Nanobody mutants against a Nostocales transcriptional regulator

The nanobody covers a compact patch of its target, a transcriptional regulator from Nostocales, where two helical stretches and the loops beside them form a mostly greasy surface with a few polar and charged groups around it. The sequence used may be a single domain of the protein. All structures and binding effects on this page are computer predictions; nothing here has been measured.

Target sequence: MAQNIGIEPMHPREFKKIHDTPIYLMHRLSGYPQATITHWLADESSTRYRQPKQHVLNHFGAIHRLLSSI

Starting nanobody: QVQLQESGGGLVQAGGSLRVSCAASGRSSNVLVMAWFRQAPGKEREFLAAMVTARVKEYGDSVRGRFTISRDYAKNSVDLQLDGLRPEDTAVYYCAASDGLFSLNREENYDYWGQGTQVTVSS

Residues are numbered sequentially along each chain shown, so nanobody numbers may differ from standard antibody schemes.

On the target, I18, H19, Y24, L25, R28, L29, L66 and L67 lie in helices, while D20, T21, P22 and I70 lie in loops. In the starting nanobody, CDR2 does much of the work. T53 hydrogen-bonds to target H19 and rests against H19 and T21, A54 pairs backbone to backbone with H19, R55 lies along I18 and H19, and V56 touches L67 and I70. In CDR1, N30 contacts Y24 and uses its backbone to hydrogen-bond to R28, and L32 meets L29. In CDR3, D99 forms a salt bridge with R28, L101 sits on L67 and L104 on I70. Framework residue Y73 adds contacts with P22, Y24 and L25. This nanobody is the first current lead.

The first mutant carries T53S and R55M, both in CDR2. Together they are computed to be unfavorable, and the current lead stays. In the lead, T53 and R55 both contact target H19, with T53 also reaching T21 and R55 reaching I18. The mutant's predicted placement is too uncertain to read new contacts from. Serine keeps the hydroxyl of threonine but lacks its methyl group, and methionine lacks arginine's charge, so a weaker hold around H19 is a reasonable inference, though the two mutations cannot be separated.

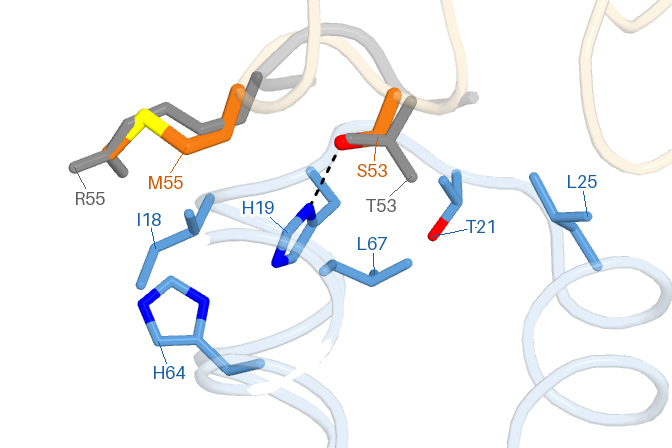
T53S and R55M in close-up, old side chains gray, new ones orange and target residues blue, including I18, H19, T21 and L67. Dashes in these pictures mark polar contacts in a single prediction; a bond that most other predictions lack is treated as absent in the text.

The next mutant combines T53S and R55G in CDR2 with L101G in CDR3. Predicted affinity decreases by a large margin, so none of the three is kept. Before the change, T53 and R55 grip the I18, H19 and T21 area, and L101 covers target L67. Glycine has no side chain, so R55G and L101G must give up the side-chain contacts at two places; that probably contributes. No dependable pose emerges for the mutant, and the share of each mutation is unknown.

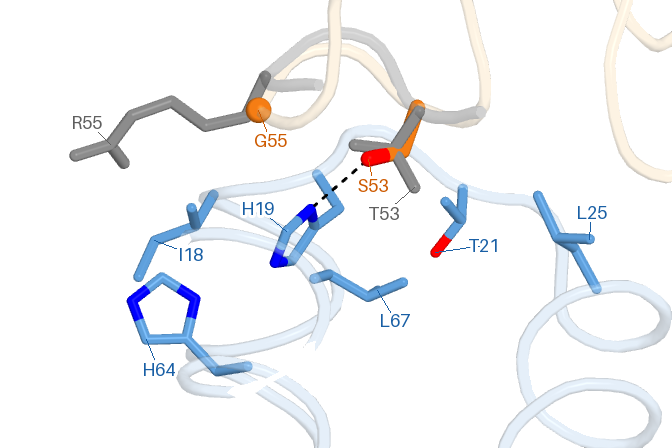
T53S and R55G in close-up, with target residues I18, H19, T21, L25, H64 and L67.

V52W, R55S and L101M come together in the following mutant. Its predicted affinity is far lower than that of the current lead, which remains in place. V52 lies in CDR2 and makes only slight contact with target L25, L67 and I70; R55 covers I18 and H19, and L101 covers L67. Tryptophan is much larger than valine, so crowding at position 52 is one possible cause. The predicted pose is unreliable, however, and the other two mutations may matter as much.

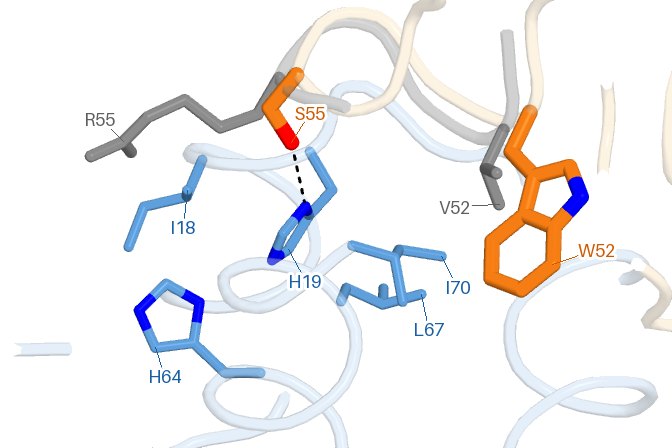
V52W and R55S in close-up, with target residues I18, H19, H64, L67 and I70.

A54F is a single mutation in the middle of CDR2. It is computed to be unfavorable, and A54 stays in the lead. Alanine here pairs with target H19 through backbone atoms on both sides. In the mutant that pairing is gone, and F54 lies against D20 instead. Nearby, the R55 side chain gains a hydrogen bond to the backbone of I18, which evidently does not make up the difference in the prediction. A likely reason is that a bulky aromatic ring gains little from a charged aspartate while the H19 pairing is lost.

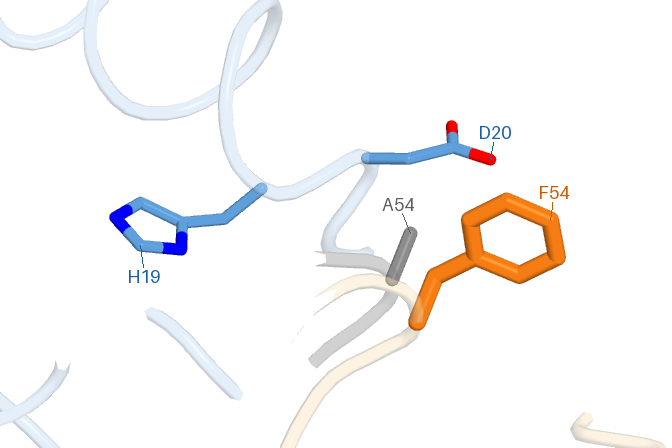
A54F in close-up, with target residues H19 and D20.

Another mutant pairs E58W, at the end of CDR2, with F102L in CDR3. Predicted affinity is about the same, and neither mutation is carried forward. E58 has no steady contact with the target. W58 gains one, packing on I70 and hydrogen-bonding through its side chain to the I70 backbone. Position 102 touches nothing on the target before or after. The new contacts at I70 therefore bring no predicted benefit overall, and the contacts do not show why.

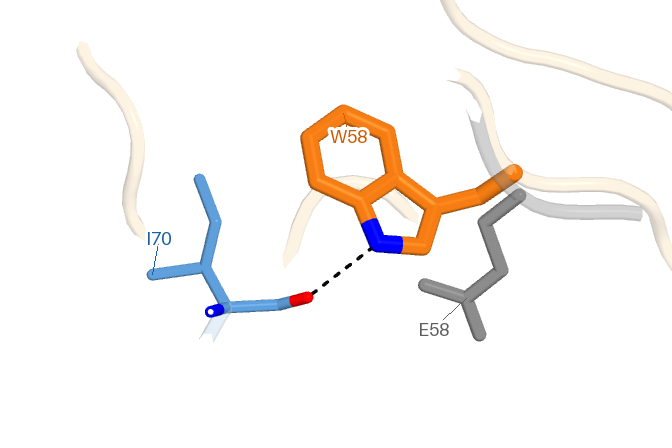
E58W in close-up, with target residue I70.

T53R and A54P in CDR2 are joined by D99W in CDR3. As a set they are computed to be strongly unfavorable, and the current lead is unchanged. The positions involved supply the hydrogen bond and the backbone pairing to target H19, and the salt bridge to R28. Tryptophan has no negative charge to offer R28, and proline lacks the backbone NH that other residues have, so losses at both sites are plausible. The model gives no trustworthy placement, and it cannot say which mutation does the most harm.

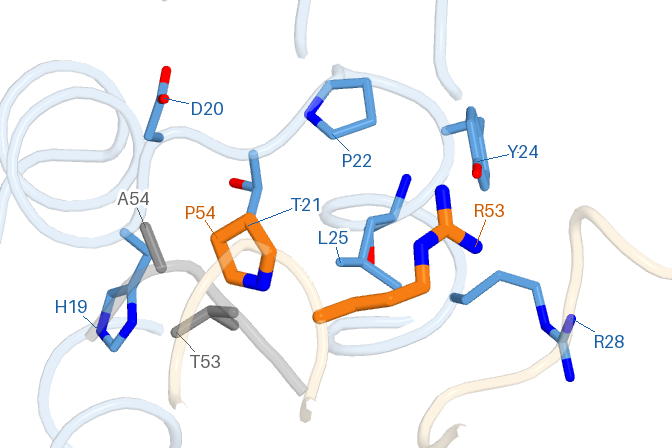
T53R and A54P in close-up, laid onto the earlier design's pose, with target residues including H19, D20, T21 and R28.

The mutant that follows has T53R again, this time with F102M. Predicted affinity drops sharply, and both mutations are left out of the lead. T53 bonds to target H19 and packs against H19 and T21, whereas F102 has no steady contact to lose. Arginine is longer than threonine and positively charged, so it may not fit the small space T53 occupies. That points toward position 53 without proving it, since the two changes are made together and the mutant's pose is not reliable.

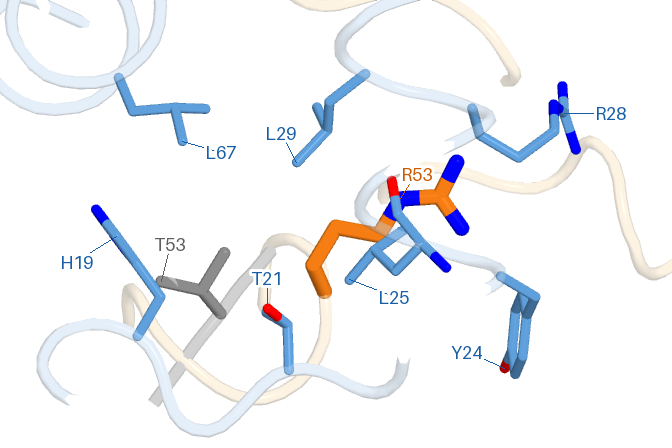
T53R in close-up, laid onto the earlier design's pose, with target residues including H19, T21, R28 and L67.

One mutation in each CDR makes up the next mutant: L32T, A54H and L104Y. The combination has far lower predicted affinity, and the lead keeps its original residues. L32 rests on target L29, A54 pairs with the H19 backbone, and L104 rests on I70. Threonine is smaller and more polar than leucine, and tyrosine brings a hydroxyl to a greasy contact, so weaker hydrophobic packing is a fair guess. No firm pose is available to test it, nor to divide the effect among the three.

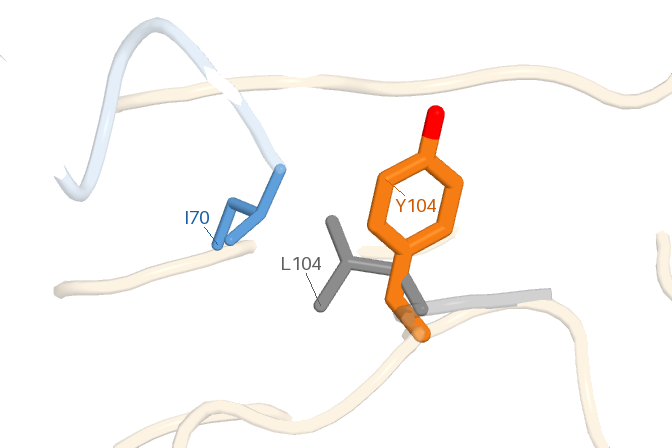
L104Y in close-up, laid onto the earlier design's pose, with target residue I70.

V56P changes one CDR2 residue. The mutation is computed to be unfavorable, and V56 is retained. Valine at this position packs on target L67 and I70. Proline is also nonpolar, so loss of greasy character is not the obvious problem; its ring restricts the backbone, which may disturb the loop. The predicted pose is too uncertain to confirm this.

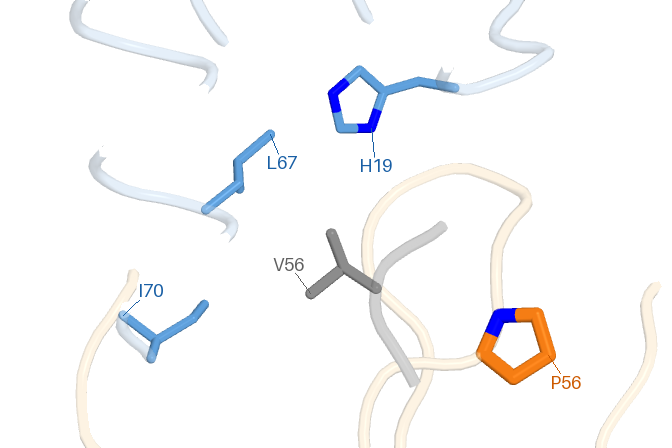
V56P in close-up, laid onto the earlier design's pose, with target residues H19, L67 and I70.

E58Q in CDR2 and D99I in CDR3 are made together. Predicted affinity increases, and the mutant carrying both becomes the current lead. Q58 makes only marginal contact with target I70, where E58 had nothing steady. At position 99 the salt bridge to R28 disappears, but the backbone of I99 hydrogen-bonds to the same arginine. In CDR1, contact with Y24 passes from N30 to S29. Losing a salt bridge would usually be expected to cost something, and the contacts do not explain the gain. Nor is it known which of the two mutations provides it.

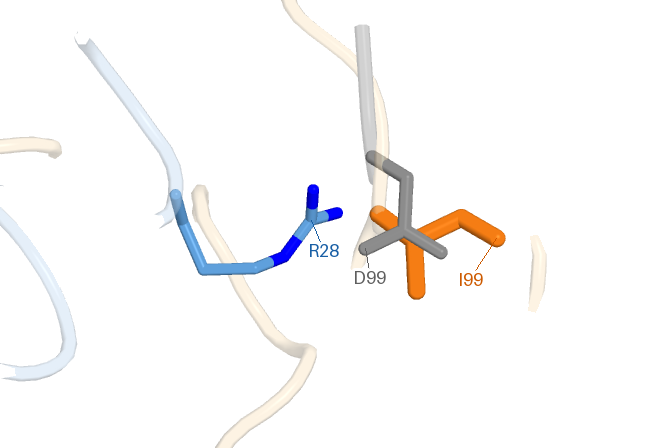
D99I in close-up, with target residue R28.

T53Q is tried alone on this new lead. Predicted affinity is far lower, so T53 stays. Threonine holds target H19 by a hydrogen bond and packs on H19 and T21. Glutamine is polar too, but longer and without threonine's compact shape, which suggests that size matters here as well as polarity. Although the mutant has no reliable pose, the effect belongs to position 53 alone.

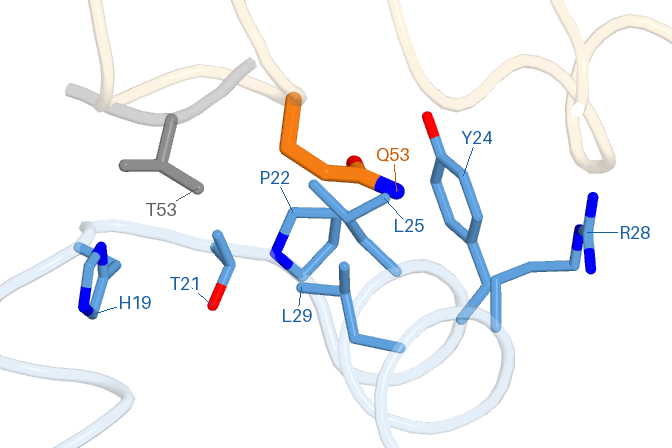
T53Q in close-up, laid onto the earlier design's pose, with target residues including H19, T21, P22 and R28.

F102G removes a whole aromatic side chain from CDR3. The mutation is computed to be neutral, and the current lead keeps F102. Neither phenylalanine nor glycine has a steady contact with the target at this position, so there is little direct binding to gain or lose.

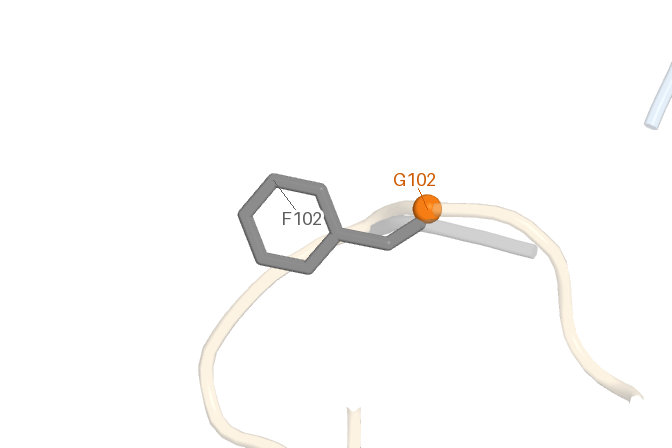
F102G in close-up, with no target residue near enough to be drawn.

R55D swaps a positive side chain in CDR2 for a negative one. It is computed to be unfavorable, and R55 remains. In the current lead, arginine packs on target I18. Aspartate still reaches I18 and also touches H19, so the local contacts are not simply lost. Elsewhere, the nanobody's L32 no longer packs on L29. The reversed charge and shorter side chain may both count against the mutant, but the contacts alone do not settle the matter.

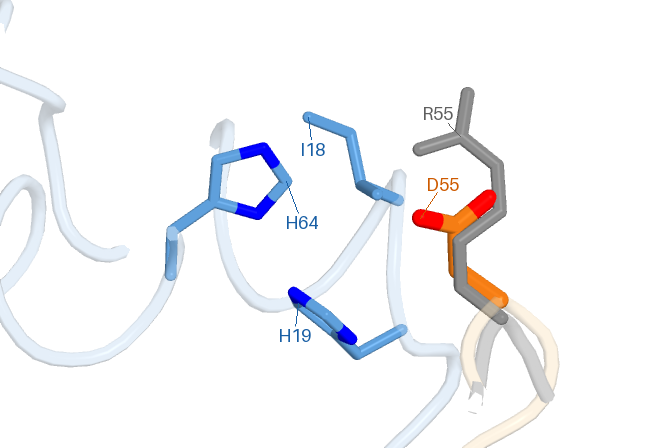
R55D in close-up, with target residues I18, H19 and H64.

V56A trims a CDR2 side chain. Predicted affinity is far higher, and the mutation joins E58Q and D99I in the current lead. Both valine and alanine pack on target L67. Around them the contacts shift: V52 now packs on L67, while L101 no longer does. A plausible reading is that the smaller alanine leaves room for V52 to settle against the leucine.

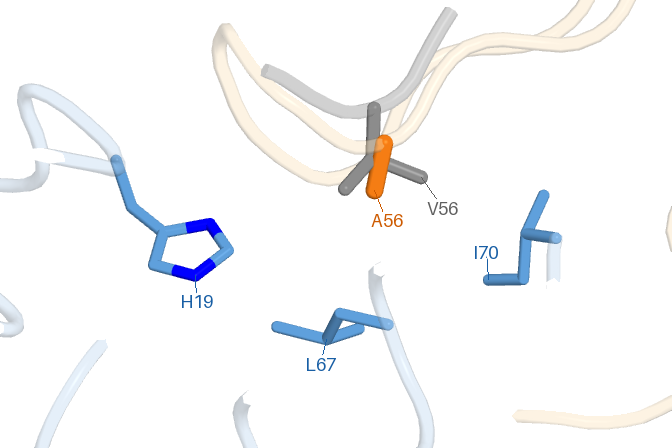
V56A in close-up, with target residues H19, L67 and I70.

R55S and K57Y in CDR2 are combined with L104A in CDR3. The result is a large predicted loss of affinity, and the lead is unchanged. S55 keeps contact with target I18 and H19 and adds a side-chain hydrogen bond to the I18 backbone. Y57, like K57, makes only marginal contact with I70. A104 has much less to offer I70 than L104, consistent with its smaller greasy surface. V52 and L101 gain packing on I70 and L67, and the Q58 side chain bonds to the I70 backbone, yet L32 loses L29 and framework N76 loses its hydrogen bond to Y24. The balance is poor in the prediction, with no single mutation identified as the cause.

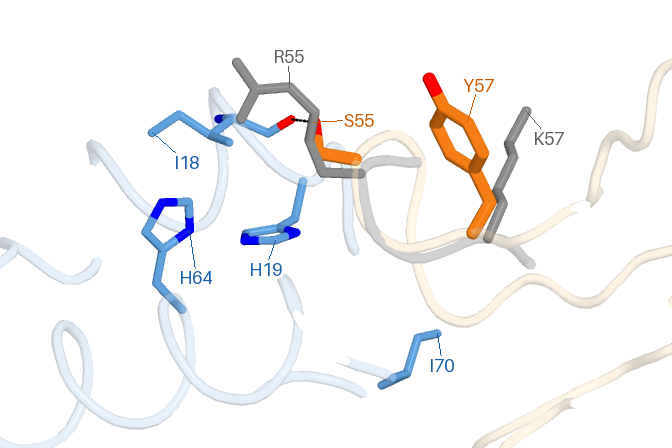
R55S and K57Y in close-up, with target residues I18, H19, H64 and I70.

V31I, K57G and L104H are spread over all three CDRs. Taken together they are computed to be strongly unfavorable, and none enters the lead. V31 and I31 alike graze target L25. K57 has slight contact with I70, and G57 has none. L104 packs well on I70, but H104 only skims it. Histidine is more polar than leucine and suits a greasy partner less, so that change may contribute, although the mutant does not isolate it.

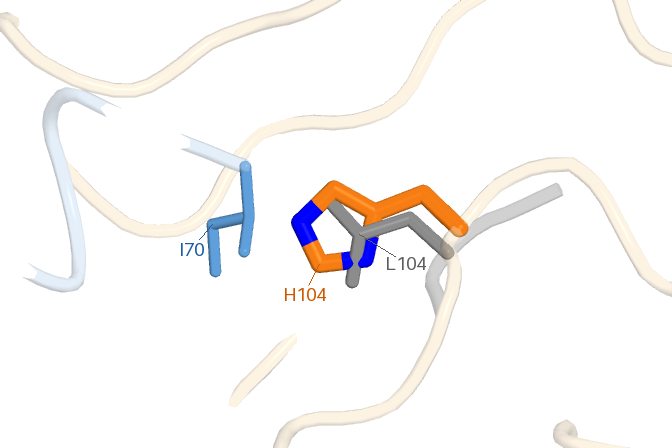
L104H in close-up, with target residue I70.

N30E and L32I in CDR1 are made with S98A in CDR3. Predicted affinity is higher, and all three mutations pass into the current lead. E30 keeps the backbone hydrogen bond to target R28. I32 still packs on R28, though it gives up L29, and framework N76 loses its hydrogen bond to Y24. Position 98 has no steady contact either way. A negative charge near R28 could help, but no salt bridge is predicted, and the gain cannot be assigned to any one of the three.

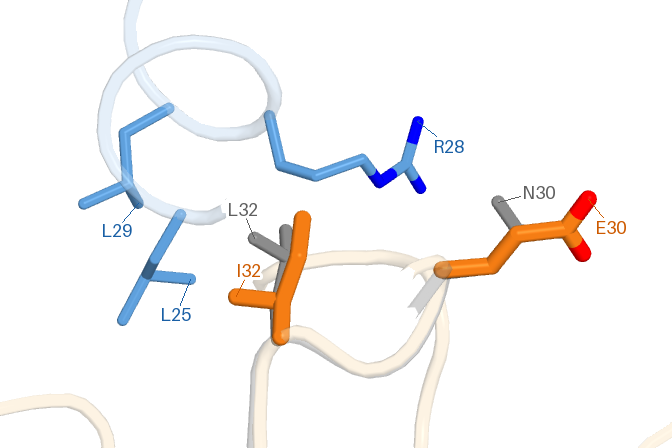
N30E and L32I in close-up, with target residues L25, R28 and L29.

The last current lead is the best design overall, with much higher predicted affinity than the starting nanobody. It carries N30E, L32I, V56A, E58Q, S98A and D99I, and its predicted interface is confident.

Best nanobody: QVQLQESGGGLVQAGGSLRVSCAASGRSSEVIVMAWFRQAPGKEREFLAAMVTARAKQYGDSVRGRFTISRDYAKNSVDLQLDGLRPEDTAVYYCAAAIGLFSLNREENYDYWGQGTQVTVSS

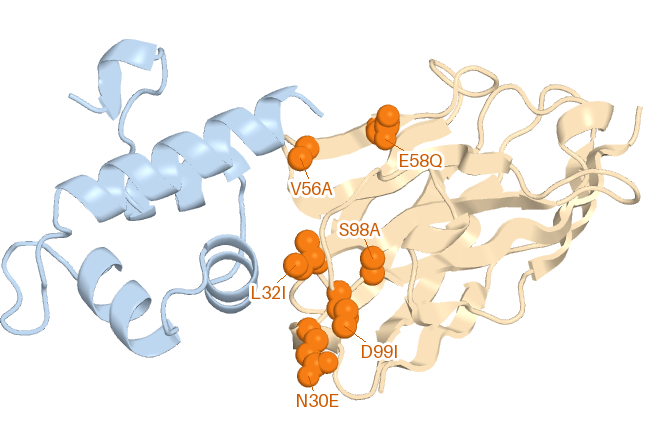
The whole complex, target pale blue and nanobody pale orange, with side chains that differ from the start as orange spheres.

The predictions favor a nanobody that holds this target mainly through CDR2, with CDR1 and CDR3 closing around the same patch. Position 53 calls for a small side chain that can both hydrogen-bond and pack: threonine suits H19 and T21, and glutamine alone is heavily penalized. Serine and arginine appear only in losing combinations. At position 54, alanine preserves the backbone pairing with H19, and phenylalanine is a poor trade. Arginine is the best residue tried at 55, against I18 and H19; aspartate alone is worse, even though it keeps contacts there.

Near L67, position 56 favors a small, nonpolar alanine, while proline is best avoided. Position 104 seems to want a greasy side chain such as leucine against I70, since alanine, histidine and tyrosine all occur in much weaker mutants, but each came with other mutations. Around R28, the backbone hydrogen bonds from positions 30 and 99 are present in the best design, and a salt bridge from position 99 is not essential. The separate value of E30, I32, A98, Q58 and I99 remains open. Position 102 is tolerant, because it does not steadily touch the target. More generally, an added contact is no guarantee of a better prediction: W58 gains I70 without benefit, and D55 gains H19 at a loss.